# Tuning an antibody against glutathione peroxidase

The target was glutathione peroxidase: MSLYNTQIKTIKGDTTTLGAYQGKVLLIVNVASKCGLTPQYAELEALYKAQAANGLEILGFPCNQFLGQEPGSEDEIQQFCSLTYDVTFPLFSKLEVNGAGRHPLYQQLIAAQPLATANPGGQLKEKLGAKDLLPANDSDIMWNFEKFLVGKNGEVIARFAPDVSVTSELFQAALSKALA

The starting antibody Fv, numbered sequentially along each chain: VH: DVQLQESGPSLVKPSQTLSLTCSVTGDSKSSNDWSWIRKFPGNRLEYMGYVIEEGITLYNPSLKSRISITRDTSKNQYYLDLNSVTTEDTATYYCANGFADYWGQGTLVTVSA VL: DIVLTQSPATLSVTPGNSVSLSCRASQSEFSYLHWYQQKSHESPRLLIKFVKHLESGIPSRFSGSGSGTDFTLSINSVETEDFGMYFCQQQDLFFATFGGGTKLEIK

In silico complex, binder last:
Amino acid sequence: MSLYNTQIKTIKGDTTTLGAYQGKVLLIVNVASKCGLTPQYAELEALYKAQAANGLEILGFPCNQFLGQEPGSEDEIQQFCSLTYDVTFPLFSKLEVNGAGRHPLYQQLIAAQPLATANPGGQLKEKLGAKDLLPANDSDIMWNFEKFLVGKNGEVIARFAPDVSVTSELFQAALSKALA
Amino acid sequence: DVQLQESGPSLVKPSQTLSLTCSVTGDSKSSNDWSWIRKFPGNRLEYMGYVIEEGITLYNPSLKSRISITRDTSKNQYYLDLNSVTTEDTATYYCANGFADYWGQGTLVTVSA
Amino acid sequence: DIVLTQSPATLSVTPGNSVSLSCRASQSEFSYLHWYQQKSHESPRLLIKFVKHLESGIPSRFSGSGSGTDFTLSINSVETEDFGMYFCQQQDLFFATFGGGTKLEIK
């Protein structure tokens, strides 16, 4: 039941639980190396550098379910993130966020926050719909770089559409409240 | 350390179907997304389309009524079929991984009567 | 969706001089840009990924820059092995598009 008991595997293959990050505000993001949104790694790293000392942890979960845009092995993903974007926040082993194989972490996140906050004026959902690439259910993860915010007590407090930037006023307001 | 090799005819008559095979060898555990790209005589590159592991295809809209990309996972091969070719389809055809990190050597296909 | 315009179409240069090649994209949202080199009788080769990151094995005389819709490939002190075609490529959410190319030739 507790999110903190959920078992996860680091990108190096070590088994741990979300409880390793207990007491921090967690930003949980499904990520990809070959996506039009992959440049968001730069703003995620900048956010991490700015807020880690204030209790923010960013947890990156590679996922290959959106047009195969994370095809690499865990070693290749780690090298990409380090060499291209200087990522210093934790990365995990590749997992599924939708479908019958949805990882227990994402089952819990989606149950707690069934709908993502839309990006005001954003075009991602329309672009996906035009290509018939929207998921079957409105509660499914829409695309790479969807974001969940978890409060210091382990409560899933917000979910943001993939095209909501972490530099946006919308996201920053939620983050500031969670860190307070 | 992935190698891609195109094979198929070098000459195709107008109105026929151009069929090419891409054979993949080497140590690639990362990508099963395969694309076709062609280079026209004027050096223009055109990304034709790709197929991902789950079988979903995306095609260049200019080709979508004529193009089919398929694969045979047991042979580690994938295929291009381009229907109803004209002389405008004369080009060097390359297979590549879906993100064009690795390219085959290319095969020139001439469409001529 | 994306249209990439490369300029100039042909660039003549004496070895040892430096050059800049331009790529302009019709849109910048949800996309990223790569540079490819194609020498005579060879397949295209990835040079620079994500605007500015050199691919392994590419000489440091190559660099990439740019943001938004305007991107530049620079070659500092061109060597004779650098002559050939250069293409920018932008990948959006779904699909890749190539620019028309710049031919780099000896003056």

Every structure and outcome here is a computer prediction, and none has been tested in the lab.

## 1. VH position 53

The first swap, E to Y at position 53 of VH, underperformed the starting design in silico. Neither side chain made steady contact with the target from this spot in CDR-H2. The ring found no partner, but the contacts did not explain why it did worse.

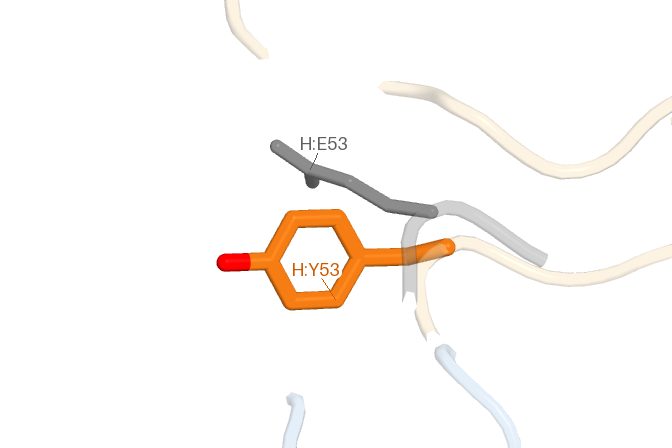
VH E53Y, with the old side chain in gray and the new one in orange; target residues, blue in close-ups, are too distant to appear. In every panel, a dashed line is a polar contact in that particular model; a bond that most other predictions lack is treated as absent in the text.

## 2. VH positions 30 and 31, VL position 92

This mutant combined S to M at position 30 and S to I at position 31 of VH with D to S at position 92 of VL. It was expected to hurt badly, and could not be placed reliably on the target.

In the parent, VH S30 hydrogen-bonded to the target's E76, VH S31 rested against its P71, and VL D92 only grazed its G36. Bulkier, greasy side chains may have suited that polar edge poorly, though no swap could be blamed individually.

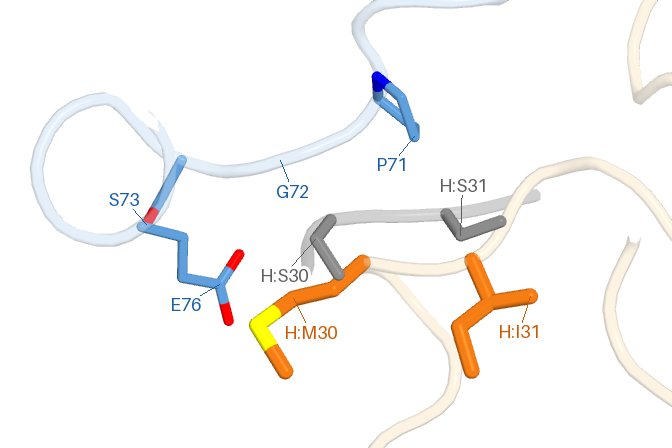
VH S30M and S31I beside target residues P71, G72, S73 and E76.

## 3. VH positions 33 and 50, VL positions 29 and 92

VH received D to P at position 33 and Y to M at position 50, while VL received E to A at position 29 and D to G at position 92. The mutant fell far short of the parent in silico, with no trustworthy binding pose.

The original residues had only brushed the target: VH D33 at G68 and P71, VH Y50 at L67, VL E29 at Q123 and VL D92 at G36. Such light contacts could not account for the drop, so altered loop shapes were one possibility.

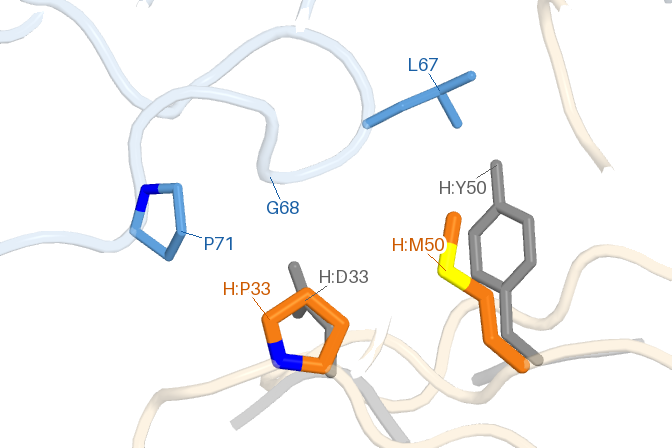
VH D33P and Y50M laid onto the parent's pose, with target residues L67, G68 and P71.

## 4. VL position 50

On its own, F to W at position 50 of VL was expected to reduce affinity sharply. This CDR-L2 phenylalanine had nestled among the target's T38, F80, T84 and Y85. Tryptophan reached P39 but lost Y85.

Elsewhere, VL Y32 lost both its packing and its hydrogen bond with the target's K34, while VL F94 picked up the target's L67 and W143. The larger ring probably fitted less well and shifted its neighbours.

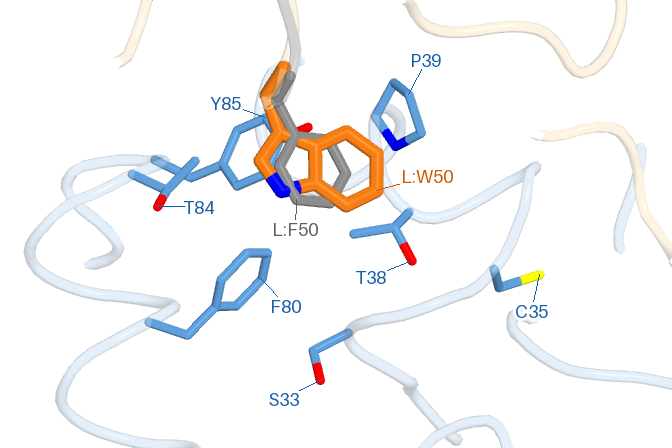
VL F50W among target residues S33, C35, T38, P39, F80, T84 and Y85.

## 5. VH position 29

Swapping K to S at position 29 of VH made little difference in silico, and the parent stayed. Both residues merely skimmed the target's P71, suggesting that the lysine's length and charge contributed little.

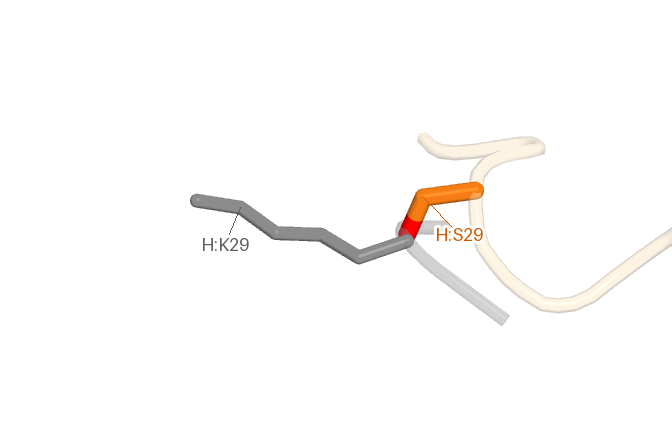
VH K29S, with no target residue near enough to draw.

## 6. VH positions 30 and 101, VL positions 29 and 91

Next came S to F at position 30 and D to W at position 101 of VH, plus E to N at position 29 and Q to K at position 91 of VL. Together they were expected to hurt severely, leaving the pose uncertain.

VH S30 had hydrogen-bonded to the target's E76, and VH D101 had formed a salt bridge with its K34. The aromatic replacements could not reproduce that chemistry, a plausible but unisolated cause. The two VL residues had made little or no contact.

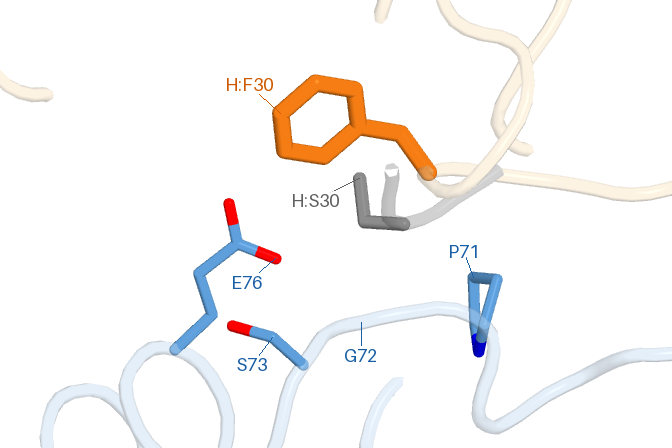
VH S30F near target residues P71, G72, S73 and E76.

## 7. VH positions 29 and 33, VL position 30

K to S at position 29 and D to P at position 33 of VH were joined by F to Y at position 30 of VL. This mutant outperformed the parent in silico and replaced it, carrying all three swaps forward.

VL F30 had lain against the target's L37, Q123, L124, K127 and D163. Tyrosine kept most of that packing and added hydrogen bonds to D163 and the backbone of Q123 and L124. A hydroxyl-tipped ring seemed well suited to this partly polar surface, although the swap was never tested alone.

VH S29 just reached the target's P71 and E76, and VH P33 gave up the aspartate's faint contacts. VL Y32 lost its hydrogen bond to the target's K34 backbone.

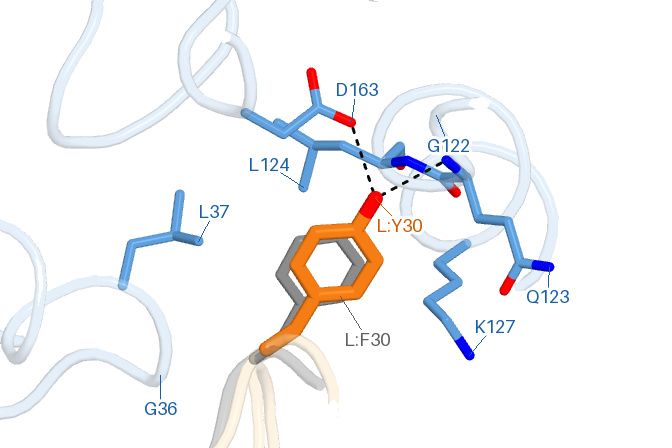
VL F30Y with target residues G36, L37, G122, Q123, L124, K127 and D163.

## 8. VH position 101, VL positions 30, 31 and 53

This mutant paired D to W at position 101 of VH with three VL swaps: Y to L at position 30, S to T at position 31 and H to Q at position 53. It was expected to reduce affinity greatly, and no dependable pose emerged.

The swaps removed the acid that paired with the target's K34 and the ring and hydroxyl of VL Y30. They also altered VL S31, whose backbone bonded to that of the target's G36, and VL H53, which leaned on the target's T84 and hydrogen-bonded to its backbone. Any of these could have mattered.

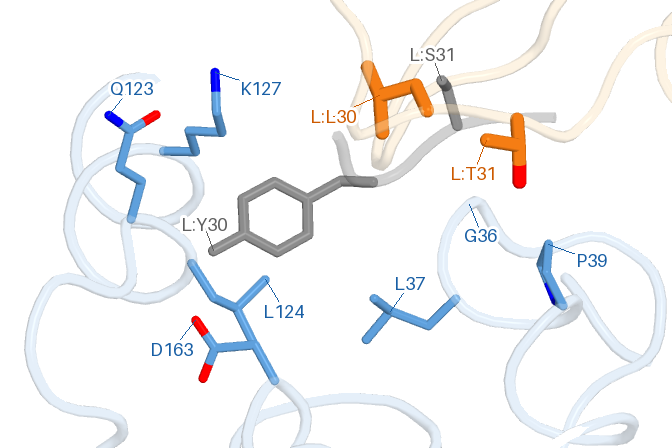
VL Y30L and S31T laid onto the parent's pose, with target residues G36, L37, P39, Q123, L124, K127 and D163.

## 9. VH position 29, VL positions 50, 92 and 94

S to F at position 29 of VH came with F to Y at position 50, D to I at position 92 and F to R at position 94 of VL. The combination underperformed heavily in silico, and its placement was unreliable.

VH S29 and VL D92 had been marginal contacts, but both phenylalanines were well engaged. VL F50 sat by the target's F80 and Y85, and VL F94 lay against its L67, K127, L128, K131 and L133. Arginine would have brought positive charge near those lysines, which may have contributed.

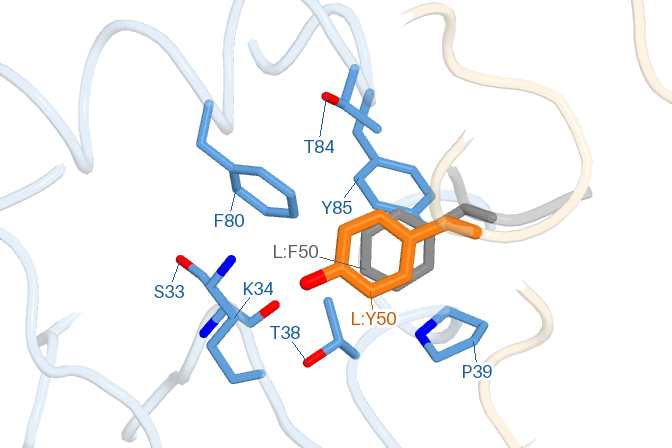
VL F50Y laid onto the parent's pose, with target residues S33, K34, T38, P39, F80, T84 and Y85.

## 10. VL position 93

A lone swap, L to T at position 93 of VL, was expected to hurt a great deal. The backbone hydrogen bond from this CDR-L3 residue to the target's Q69 survived, but threonine touched W143 instead of L124 and K127. VH Y50 also took over from VH L58 against the target's L67.

Leucine's longer hydrophobic side chain was probably needed to reach the helix carrying L124 and K127.

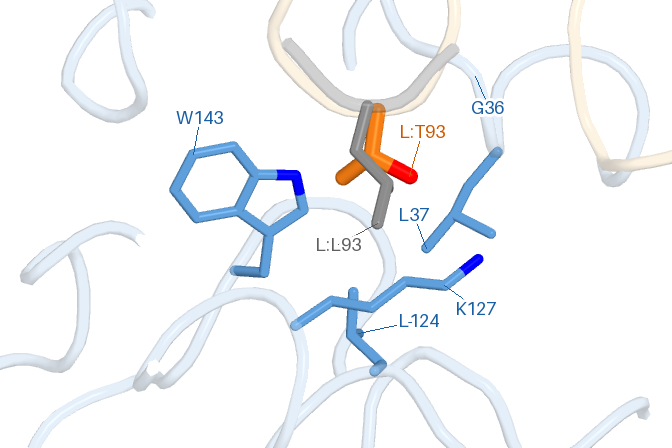
VL L93T with target residues G36, L37, L124, K127 and W143.

## 11. VL position 91

Q to R at position 91 of VL was expected to enhance affinity, and this mutant became the parent. Glutamine had only skirted the target's G36, and arginine made no steady contact, so the benefit was presumably indirect.

VH S29 gained a hydrogen bond to the target's E76 and VH I56 settled against its L67, while VH F99 and VL Y32 lost their packing with its K34. These mixed shifts offered no clear explanation.

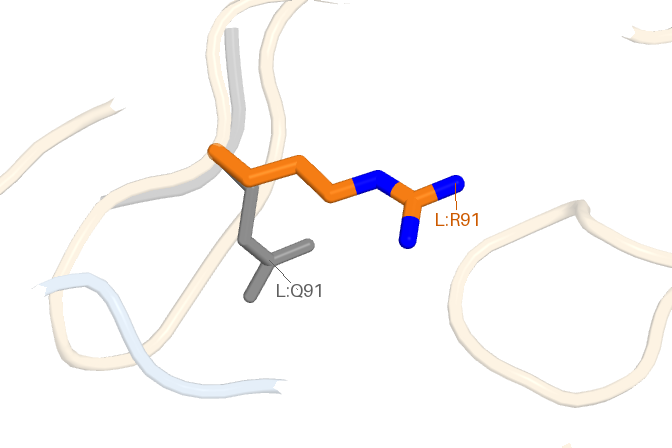
VL Q91R, with no target residue close enough to show.

## 12. VH positions 52, 58 and 101, VL position 33

VH took I to T at position 52, L to I at position 58 and D to E at position 101, alongside L to F at position 33 of VL. The set was expected to help, and all four swaps passed into the new parent.

VH E101 kept the salt bridge to the target's K34 and also lay against that residue, perhaps thanks to its extra methylene. VH T52 preserved contact with the target's L67, whereas VH I58 lost it. VL position 33 made no steady contact before or after.

Elsewhere, VH S31, P33 and F99 gained packing with the target's P71, G68 and K34, respectively. The hydrogen bonds from VH S29 to E76 and VL Y30 to L124 disappeared, as did VL Y32's packing with G36. No single swap could be credited.

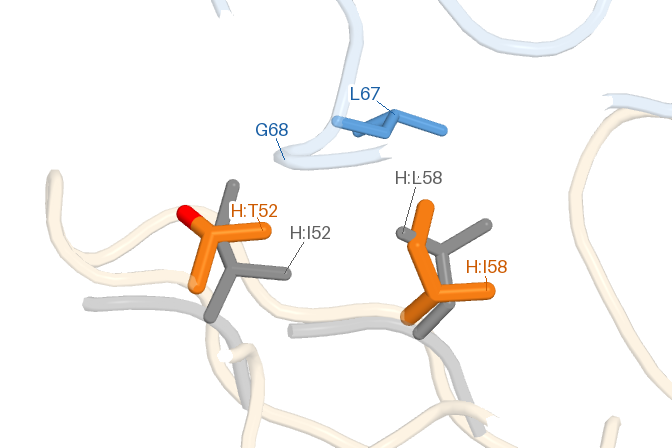
VH I52T and L58I beside target residues L67 and G68.

## 13. VH position 56

With I to E at position 56 of VH, the mutant roughly matched the parent in silico and was not kept. Glutamate still touched the target's L67, so its methylenes may have supplied what little packing this position needed.

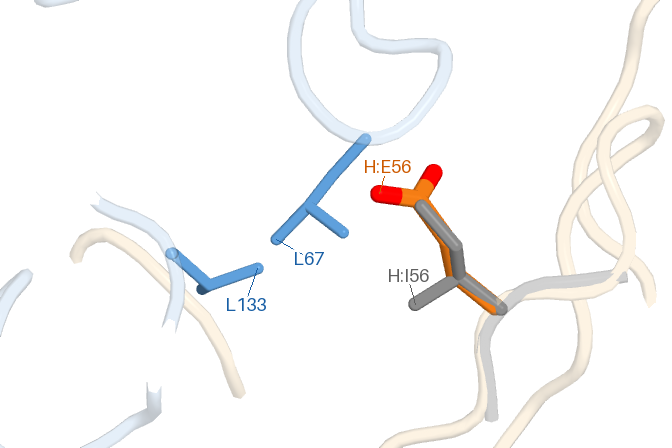
VH I56E near target residues L67 and L133.

## 14. VL positions 29, 31 and 50

This mutant carried E to G at position 29, S to I at position 31 and F to M at position 50, all in VL. It was expected to reduce affinity substantially.

VL M50 held on to the target's F80 and Y85 but lost T38 and T84. VL I31 no longer made the backbone hydrogen bond to the target's G36, and VL G29 lost a faint touch on its Q123. VH N32 and E101 also stopped packing against the target's P71 and K34. The losses at VL positions 31 and 50 were likely contributors, but were not separated.

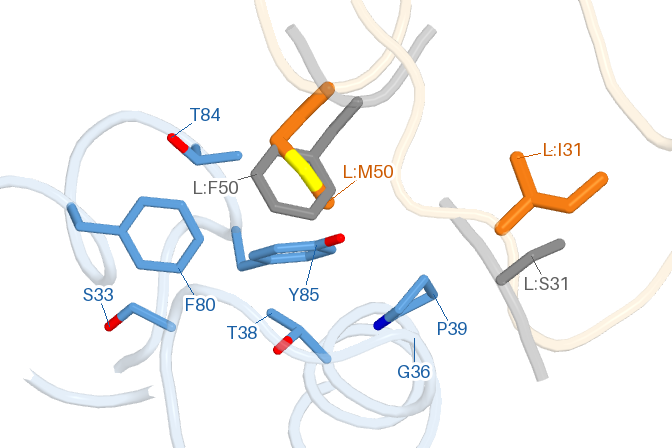
VL F50M and S31I with target residues S33, G36, T38, P39, F80, T84 and Y85.

## The best design and what the target wants

Mutant 12 was the best overall, far outperforming the start in silico with a confidently modelled interface. It carried VH K29S, D33P, I52T, L58I and D101E, with VL F30Y, L33F and Q91R.

Its sequence: VH: DVQLQESGPSLVKPSQTLSLTCSVTGDSSSSNPWSWIRKFPGNRLEYMGYVTEEGITIYNPSLKSRISITRDTSKNQYYLDLNSVTTEDTATYYCANGFAEYWGQGTLVTVSA VL: DIVLTQSPATLSVTPGNSVSLSCRASQSEYSYFHWYQQKSHESPRLLIKFVKHLESGIPSRFSGSGSGTDFTLSINSVETEDFGMYFCQQRDLFFATFGGGTKLEIK

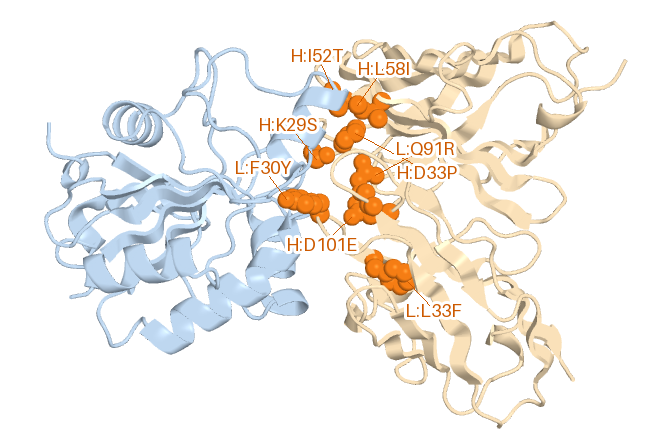
The final complex, with the target pale blue, the binder pale orange and side chains that differ from the start as orange spheres.

The predictions favored hydrophobic side chains of the right size in VL. Single swaps gave the clearest evidence: F over W at position 50, by the target's F80 and Y85, and L over T at position 93, against its L124 and K127. Arginine at VL position 91 was also preferred, despite making no steady contact.

Combined swaps more tentatively supported VL Y30 for packing and hydrogen bonding around the target's Q123 and D163, and an acid at VH position 101 for its K34. The best design also retained VL S31 and H53, bonded to the target's backbone, and aromatic rings at VL Y32, VL F94 and VH F99. VH positions 29 and 56 tolerated the single swaps tried.

The predictions argued against enlarging VL F50 or shortening VL L93. Less certainly, they disfavored putting bulky hydrophobic residues in place of VH S30, VL S31 or the acid at VH position 101.